Fitting an antibody to a helical surface of NOM1

This site on human nucleolar MIF4G domain-containing protein 1 (NOM1) mixes nonpolar side chains with acids and bases, across several helices and nearby loops. A binder has to cover the nonpolar groups without stripping water from charges for which it offers no partner. Here the binder is an antibody Fv, a pair of heavy and light variable domains.

Target sequence: KKHVKGLLNRLSEPNMASISGQLEELYMAHSRKDMNDTLTSALMGACVTASAMPSRLMMEHVLLVSILHHTVGIEVGAHFLEAVVRKFDAIYKYGSEGKECDNLFTVIAHLYNFHVVQSLLIFDILKKLIGTFTEKDIELILLMLKNVGFSLRKDDALSLKELITEAQTKASGAGSEFQDQTRIRFMLETMLALKNND

Starting design: VH: QVQLVQSGAEVKKPGSSVKVSCKASGGPFEVHAMHWVRQAPGQGLEWIGRIIPIFDLANYNQKFKGRATITADKSTSTAYMELSSLRSEDTAVYYCARDFFYWNTFDIWGQGTLVTVSS VL: QIQLTQSPSSLSASVGDRVTITCSASQSIHYMYWYQQKPGKAPKAWIYTASSLESGVPSRFSGSGSGTDYTLTISSLQPEDFATYYCQQYYAYPLTFGGGTKVEIK

Here is the predicted structure of the unmutated complex.
């Protein structure tokens, strides 16, 4: 456990191959369950507790998961994704003021970018946020589109078009309920730019 | 190991409804997608829809939209598929199947539930 | 929706033969999945992400392909390989299956 934490604390792009190799050796020397529990716990601790985790550092941690997911086995990514989704759901429901929710959402975006999860998960989550359509939901939609919008269009332009239509319908019905219409307008402009390849 | 156990076979009259259950045991339930797939006698596989219990989010094959309702009860780890306005061509074995952590494979299948629609 | 065309719809082969099943998608997709189904039983996941074997699948099975054209190959057919094989796409809703290929042992 301390050894895994030590490896993660030193993680960077130049030493990624060395760190992933050492973790692969630990997977060979210990039970898969113990290693998955330990690695996921350490990664969640690194990603969730930071008030503002640097974008590059977040990316490096998720890239490590993607490497092990492909070299050790899909259960590595699956175990991590389950923890991320459970923690995100808990934080989303209770309305955390910190950056924990944003950080977890960004982790999900990187898991997609690094081919651990597919676009259908991202569209499912975005559809849920559009359905509930709160100010927090608008900010999370914008965060996801910022990180994966072009990739989503490339992978499934038709689903993106459907999503935009749903968002436009919701926005037209949401006038007096929002204190600041600027974020709704910005969300729609962002979506239209993605649709039009802008 | 994760197991999916479905409710028993049913015989129904045209115009009625059927509700098939699928109880999961031996593993996590709410973070996996639960899919429903049917197979008419001597025919191939047809996707009906799925639910993601943690999001309470269902998606349906358009062919069944308006007739199919897929739900989940997280407290009992049970998914349900209800099909209304039954016709003879709805006679099939109905399977529930688990999507392994959005890894896009149906890794665990229920045993199947035969629904026969006849007057 | 994305249509998957499997070929052949059925085949008969001898033990030891090399068998190839094809699946063509109506548009480019990223991933193909394969299932084995024996009579009276639920399908079993067999190959995921075009080429990866599920746990317990014999190494005589392989999958390949990209874009619109995918294959499942059995290098040396065994009596227990008698089954129907289905391809499946998970690229876009609605999820769809191929029509199946029934493999019979002579």
């Amino acid at each position: 456990k301390k050894h895994v934490k030590g490896l993660l604390n030193r993680l960077s792009e130049p030493n990624m191959a060395s760190i992933s190799g050492q973790l692969e050796e630990l997977y060979m020397a210990h039970s898969r369950k113990d290693m998955n529990d330990t690695l996921t716990s350490a990664l969640m601790g690194a990603c969730v507790t930071a008030s503002a985790m640097p974008s590059r550092l977040m990316m490096e941690h998720v890239l490590l998961v993607s490497i092990l997911h492909h070299t050790v086995g899909i259960e590595v990514g699956a175990h991590f994704l389950e923890a991320v989704v459970r923690k995100f759901d808990a934080i989303y429901k209770y309305g955390s003021e910190g950056k924990e929710c944003d950080n977890l959402f960004t982790v999900i975006a990187h898991l997609y970018n690094f081919h651990v999860v597919q676009s259908l998960l991202i569209f499912d989550i975005l559809k849920k946020l559009i359905g509930t359509f709160t100010e927090k939901d608008i900010e999370l939609i914008l965060l996801m589109l910022k990180n994966v919008g072009f990739s989503l269009r490339k992978d499934d332009a038709l689903s993106l078009k459907e999503l935009i239509t749903e968002a436009q319908t919701k926005a037209s019905g949401a006038g007096s309920e929002f204190q600041d219409q600027t974020r709704i307008r910005f969300m729609l402009e962002t979506m239209l730019a993605l649709k039009n390849n802008d | 190991q994760v197991q999916l156990v479905q409710s028993g076979a049913e015989v129904k009259k045209p115009g009625s409804s059927v509700k098939v259950s699928c109880k999961a045991s031996g593993g996590p339930f709410e973070v996996h997608a639960m899919h429903w797939v049917r197979q008419a006698p001597g025919q191939g596989l047809e996707w009906i829809g799925r639910i993601i219990p943690i999001f309470d989010l269902a998606n349906y094959n358009q062919k069944f939209k308006g007739r199919a309702t897929i739900t989940a009860d997280k407290s009992t780890s049970t998914a349900y598929m209800e099909l209304s306005s039954l016709r003879s061509e709805d006679t099939a074995v109905y399977y529930c199947a688990r999507d392994f952590f959005y890894w896009n494979t149906f890794d665990i299948w229920g045993q199947g539930t035969l629904v026969t629609v006849s007057s | 929706q994305i249509q998957l065309t499997q070929s052949p719809s059925s085949l008969s082969a001898s033990v030891g033969d090399r068998v190839t099943i094809t699946c063509s998608a109506s548009q480019s997709i990223h991933y193909m999945y394969w299932y084995q189904q024996k009579p009276g039983k639920a399908p079993k996941a067999w190959i995921y992400t075009a080429s990866s074997l599920e746990s317990g699948v014999p190494s005589r099975f392989s999958g390949s392909g990209s874009g619109t054209d995918y294959t499942l190959t059995i290098s040396s057919l065994q009596p227990e390989d008698f089954a129907t094989y289905y391809c499946q796409q998970y690229y876009a809703y609605p999820l769809t299956f191929g029509g199946g290929t029934k493999v019979e042992i002579k």

Nothing here is measured: the structures are computed, and each verdict on binding is a prediction drawn from the modeled interface. Numbering runs sequentially along each chain. The prefixes H: and L: mark the antibody's heavy and light chains, and residues without a prefix belong to NOM1. Each round alters the running best, initially the starting design, and is compared with it.

Round 1 tries H:Ile54His/H:Trp103Asn, which is predicted to diminish binding sharply. In the starting design, H:Ile54 in the CDR-H2 loop rests against Val85 and Asp89, while H:Trp103 in CDR-H3 covers His69, Ile74 and Val116. Both substitutions put polar groups where there was hydrophobic packing. The variant cannot be placed reliably on the target, so its contacts are unknown, and neither substitution can be blamed alone. Both are dropped.

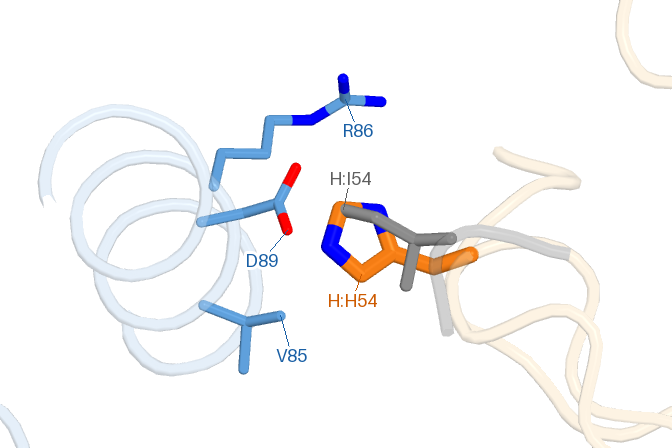
H:Ile54His beside Val85, Arg86 and Asp89, with the old side chain gray, the new one orange and target residues blue. Throughout, dashed lines are the polar contacts of just the one model drawn; the description keeps to bonds found in a majority of the models.

In round 2, H:Glu30Asp/H:Trp103Gly is predicted to boost binding greatly. The shorter acid in CDR-H1 preserves the salt bridge to Arg86. Glycine gives up the tryptophan's packing and makes a backbone hydrogen bond to Gln118. One plausible reading is that removing a bulky ring lets CDR-H3 settle more comfortably, although the effects of the two substitutions are not separated. This variant becomes the running best.

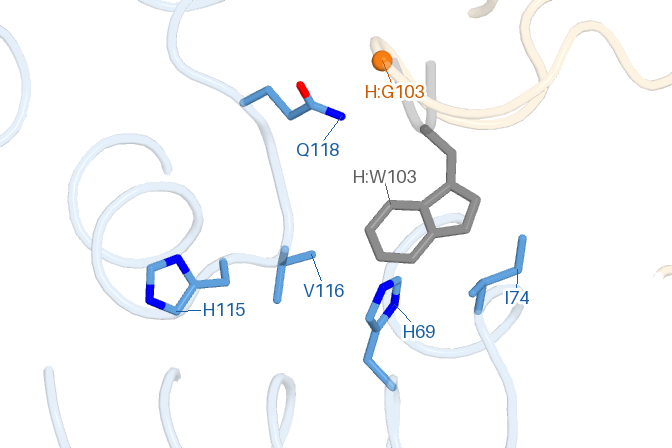
H:Trp103Gly with His69, Ile74, Val116 and Gln118.

Round 3 moves to CDR-L3 with L:Tyr91Asp/L:Ala92Met, and predicted binding stays about level. L:Tyr91 lies against Asp155 and hydrogen bonds to its backbone, whereas aspartate only grazes the target. Methionine, like alanine, hardly reaches Leu120 and Asp156. The hydrogen bonds from L:His30 to Asp155 and L:Tyr33 to Gln118 also disappear, while L:Tyr31 gains packing against Gln118. The contacts do not explain why these losses cost so little. The running best is unchanged.

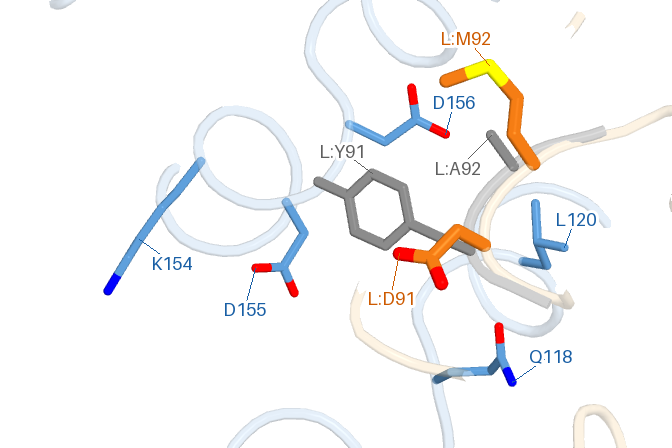
L:Tyr91Asp/L:Ala92Met with Gln118, Leu120, Asp155 and Asp156.

H:Arg50Trp, in round 4, is predicted to diminish binding severely. The CDR-H2 arginine forms a salt bridge with Asp124, an acid that also accepts a hydrogen bond from L:Tyr93. No dependable model of the new complex emerges, but tryptophan cannot supply the positive charge, and its rigid ring may fit poorly. Because this substitution comes alone, it is good evidence for keeping H:Arg50.

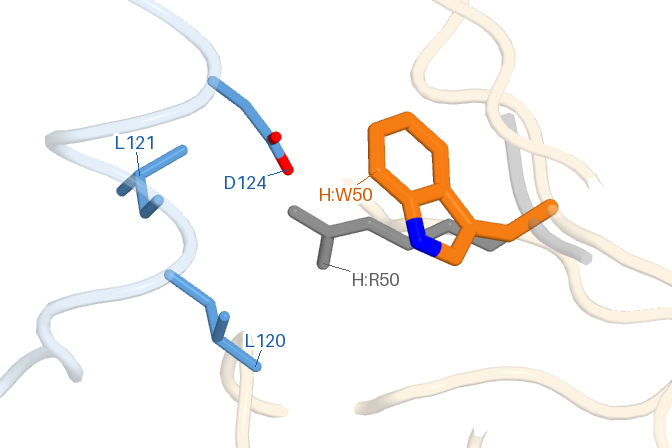
H:Arg50Trp near Leu120, Leu121 and Asp124.

Round 5 combines H:Asp30Tyr/H:Asn104Asp, a pair predicted to diminish binding by a wide margin. Tyrosine removes the charge that pairs with Arg86, while aspartate adds a charge in CDR-H3 where asparagine merely brushes Gln118. Losing the salt bridge is a reasonable suspect, but the variant's placement is uncertain and the new acid could contribute too. Neither substitution is kept.

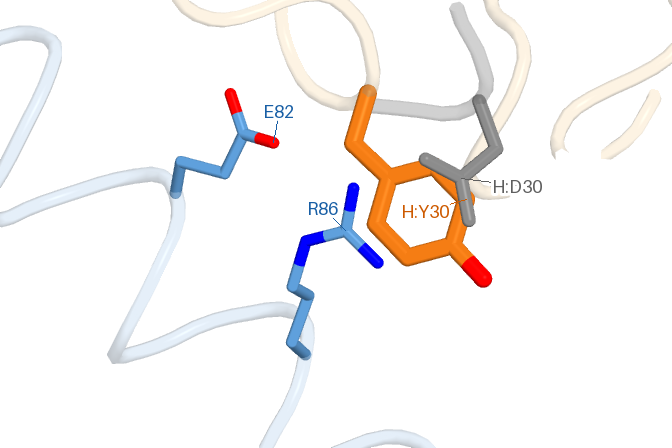
H:Asp30Tyr beside Glu82 and Arg86.

With H:Asp56Trp/L:Ala92Lys in round 6, predicted binding hardly moves. Tryptophan in CDR-H2 remains peripheral, skimming Lys93 and Lys128 much as aspartate skims Lys128. The new lysine reaches Asp156 and forms a salt bridge that alanine cannot. However, H:Phe55 loses its backbone hydrogen bond to Lys128 and L:His30 lets go of Asp155, so gains and losses may cancel. The pair is set aside.

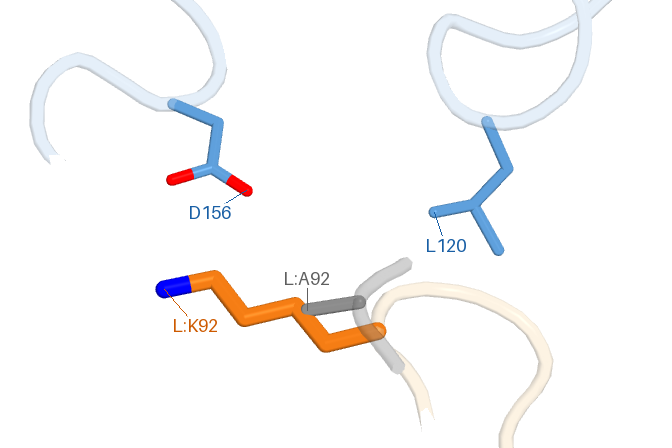
L:Ala92Lys with Leu120 and Asp156.

Round 7 introduces H:Leu57Ile/L:Ala92Arg, which is predicted to boost binding. Isoleucine in CDR-H2 keeps leucine's packing against Asp124 and Lys128, and nearby H:Phe55 gains contact with Phe88. The arginine both forms a salt bridge with Asp156 and packs against it. Since lysine also makes that bridge in round 6 without a net gain, charge may be only part of the story, with arginine's broad guanidinium group or the isoleucine adding something. Both substitutions enter the running best.

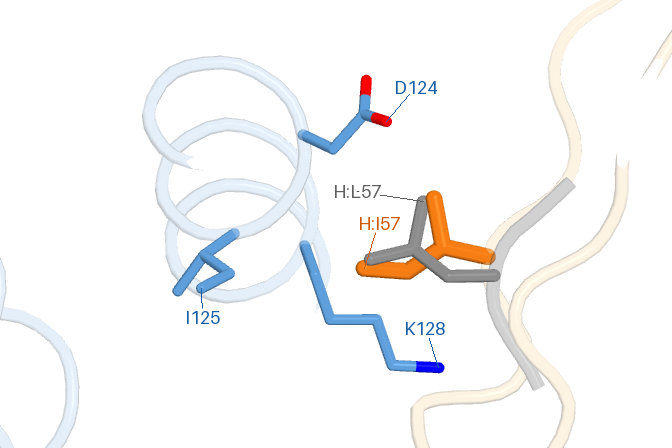
H:Leu57Ile alongside Asp124, Ile125 and Lys128.

H:Gly103Ser, in round 8, leaves predicted binding essentially unchanged. Serine loses the backbone hydrogen bond to Gln118 and makes only glancing contact with Ile74. Other contacts shift: H:Pro28 replaces H:His32 against Glu82, H:Phe101 reaches Val117, and H:Asp56 gains a backbone hydrogen bond to Lys128. This suggests that small size matters more here than one particular hydrogen bond. Glycine stays.

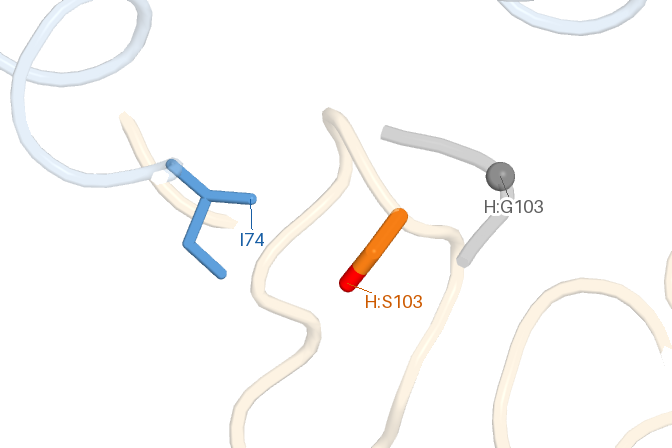
H:Gly103Ser near Ile74, with the old binder superimposed on the new pose.

Round 9 tests H:Phe101Ile, with little effect on predicted binding. This CDR-H3 phenylalanine sits against His69, Gly77, Ala78 and Val116. Isoleucine retains those neighbors and adds Leu81, while H:His32 loses its hydrogen bond to Glu82. The largely nonpolar patch apparently does not require an aromatic ring, but the substitution is not carried forward.

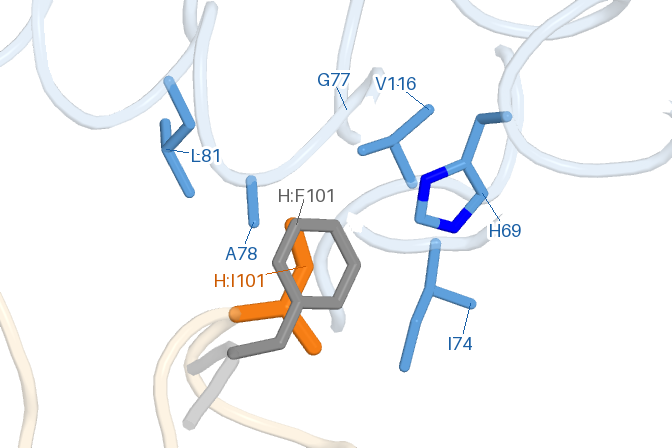
H:Phe101Ile among His69, Gly77, Ala78, Leu81 and Val116.

Round 10 tests H:Phe101Leu, and this is predicted to boost binding. Leucine keeps His69 and Ala78, gives up Gly77 and Val116, and picks up Ile74. As with isoleucine, H:Pro28 takes over from H:His32 at Glu82. Leucine branches farther from the backbone than its isomer and may suit the patch's shape better, though the contacts alone do not account for the difference. H:Leu101 joins the running best.

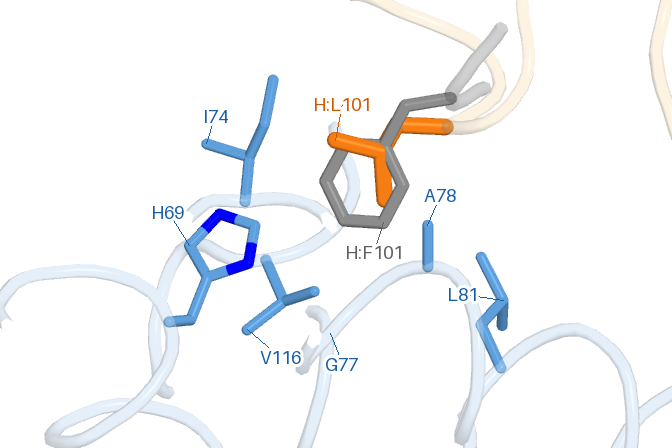
H:Phe101Leu among His69, Ile74, Gly77, Ala78 and Val116.

In round 11, L:Tyr33Lys is predicted to diminish binding. The CDR-L1 tyrosine hydrogen bonds to Gln118, which lysine scarcely contacts. Packing also shifts in the heavy chain, where H:Leu101 trades Ala78 for Val85 and H:Ile54 leaves Arg86. Round 3 loses the same hydrogen bond without a net penalty, so the cost may lie in exchanging a supporting ring for a flexible, charged chain. Tyrosine is retained.

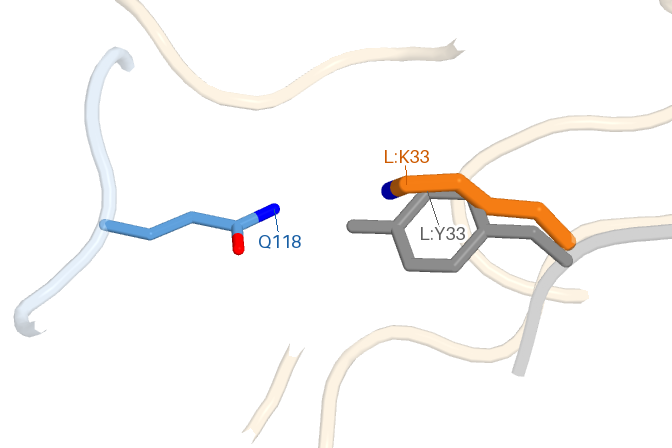
L:Tyr33Lys next to Gln118.

Round 12 brings H:Phe100Arg, a substitution predicted to boost binding. Phenylalanine at this CDR-H3 position lies against Ile74 and Ala78. Arginine still packs against Ala78 and adds a salt bridge to Glu82. Meanwhile H:His32 recovers its hydrogen bond to Glu82, and H:Asp56 forms a salt bridge with Lys128. A hydrocarbon stem with a polar tip plausibly suits a helix that presents an alanine one turn from an acid. This variant is the new running best.

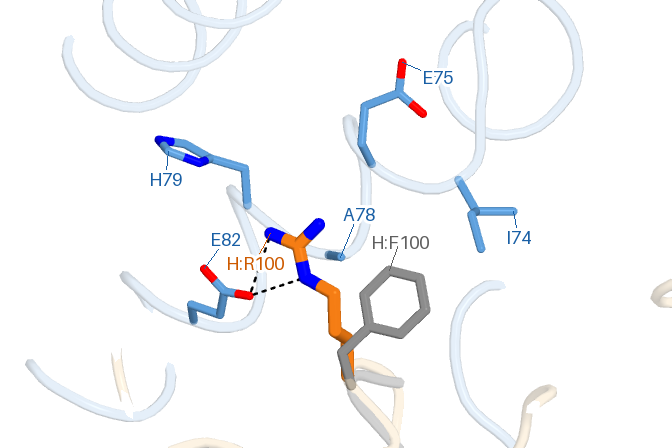
H:Phe100Arg with Ile74, Ala78 and Glu82.

For H:Arg100His/H:Tyr102Gly in round 13, predicted binding holds roughly steady. Histidine keeps the Ala78 contact and meets Glu82 through a hydrogen bond in place of the salt bridge. Glycine surrenders tyrosine's packing against Leu81 and Leu121, but its backbone hydrogen bonds to that of Gln118. H:Leu101 leaves His69 to cover Leu81, Val85 and Leu121, which may compensate for the missing ring. The running best keeps its arginine and tyrosine.

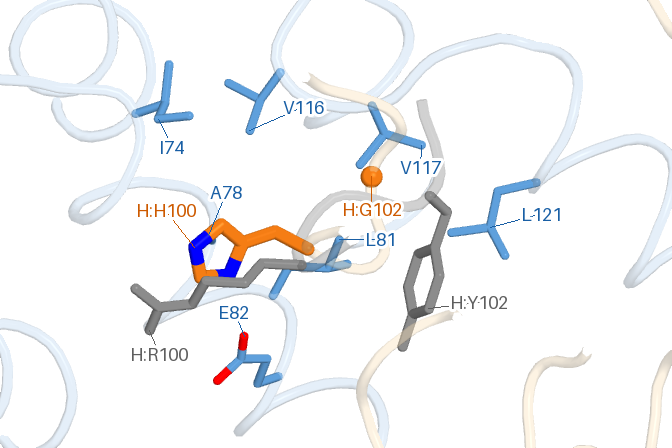
H:Arg100His/H:Tyr102Gly with Ala78, Leu81, Glu82 and Leu121.

Round 14 makes the substitution H:Ile54Tyr, which is predicted to diminish binding steeply. Tyrosine touches the same residues as isoleucine, namely Val85, Arg86 and Asp89. Despite some added packing elsewhere, the salt bridge from H:Asp30 to Arg86 is lost, as is the packing of L:Arg92 against Asp156. The larger ring may disturb the arrangement around Arg86, a reading consistent with the histidine variant in round 1. Isoleucine remains.

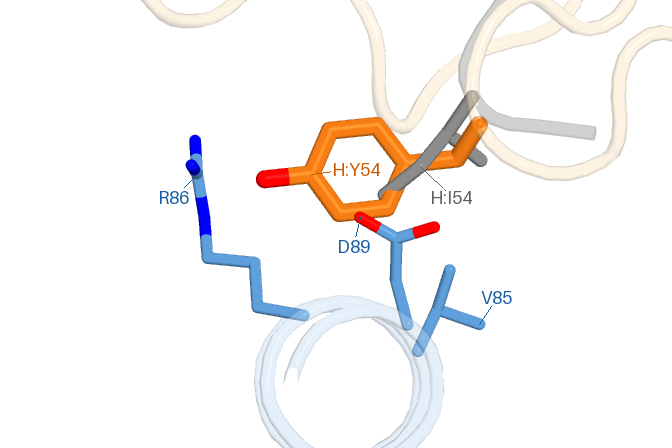
H:Ile54Tyr beside Val85, Arg86 and Asp89.

The best design overall is the one from round 12, carrying H:Glu30Asp/H:Leu57Ile/H:Phe100Arg/H:Phe101Leu/H:Trp103Gly/L:Ala92Arg. Together these substitutions are predicted to boost binding greatly over the start, and the interface is modeled with confidence.

Final design: VH: QVQLVQSGAEVKKPGSSVKVSCKASGGPFDVHAMHWVRQAPGQGLEWIGRIIPIFDIANYNQKFKGRATITADKSTSTAYMELSSLRSEDTAVYYCARDRLYGNTFDIWGQGTLVTVSS VL: QIQLTQSPSSLSASVGDRVTITCSASQSIHYMYWYQQKPGKAPKAWIYTASSLESGVPSRFSGSGSGTDYTLTISSLQPEDFATYYCQQYYRYPLTFGGGTKVEIK

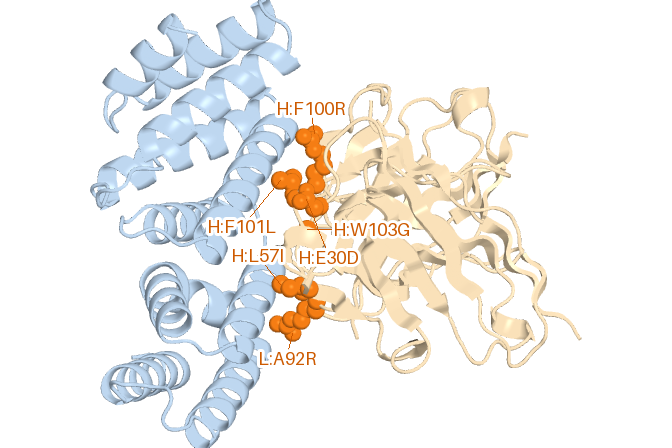
The whole final complex, with NOM1 pale blue, the antibody pale orange and side chains that differ from the start as orange spheres.

Against this surface, the predictions favor nonpolar packing accompanied by well-matched charges. The target's acids are met by arginines: H:Arg50 at Asp124, H:Arg100 at Glu82 and L:Arg92 at Asp156. Single substitutions support the first two, although histidine can stand in for H:Arg100 alongside H:Gly102. The target's bases are met by acids, H:Asp30 at Arg86 and, with less evidence of its importance, H:Asp56 at Lys128.

For packing, the models prefer medium aliphatic side chains at H:Ile54, over Val85, and H:Leu101, over Ile74 and Ala78. They also favor a small residue such as H:Gly103 or H:Ser103, and the ring of L:Tyr33 beside Gln118. The choices they discourage are rings in place of H:Arg50 or H:Ile54, lysine in place of L:Tyr33 and, less certainly, bulk in place of H:Gly103 or any change that takes the acid away from Arg86.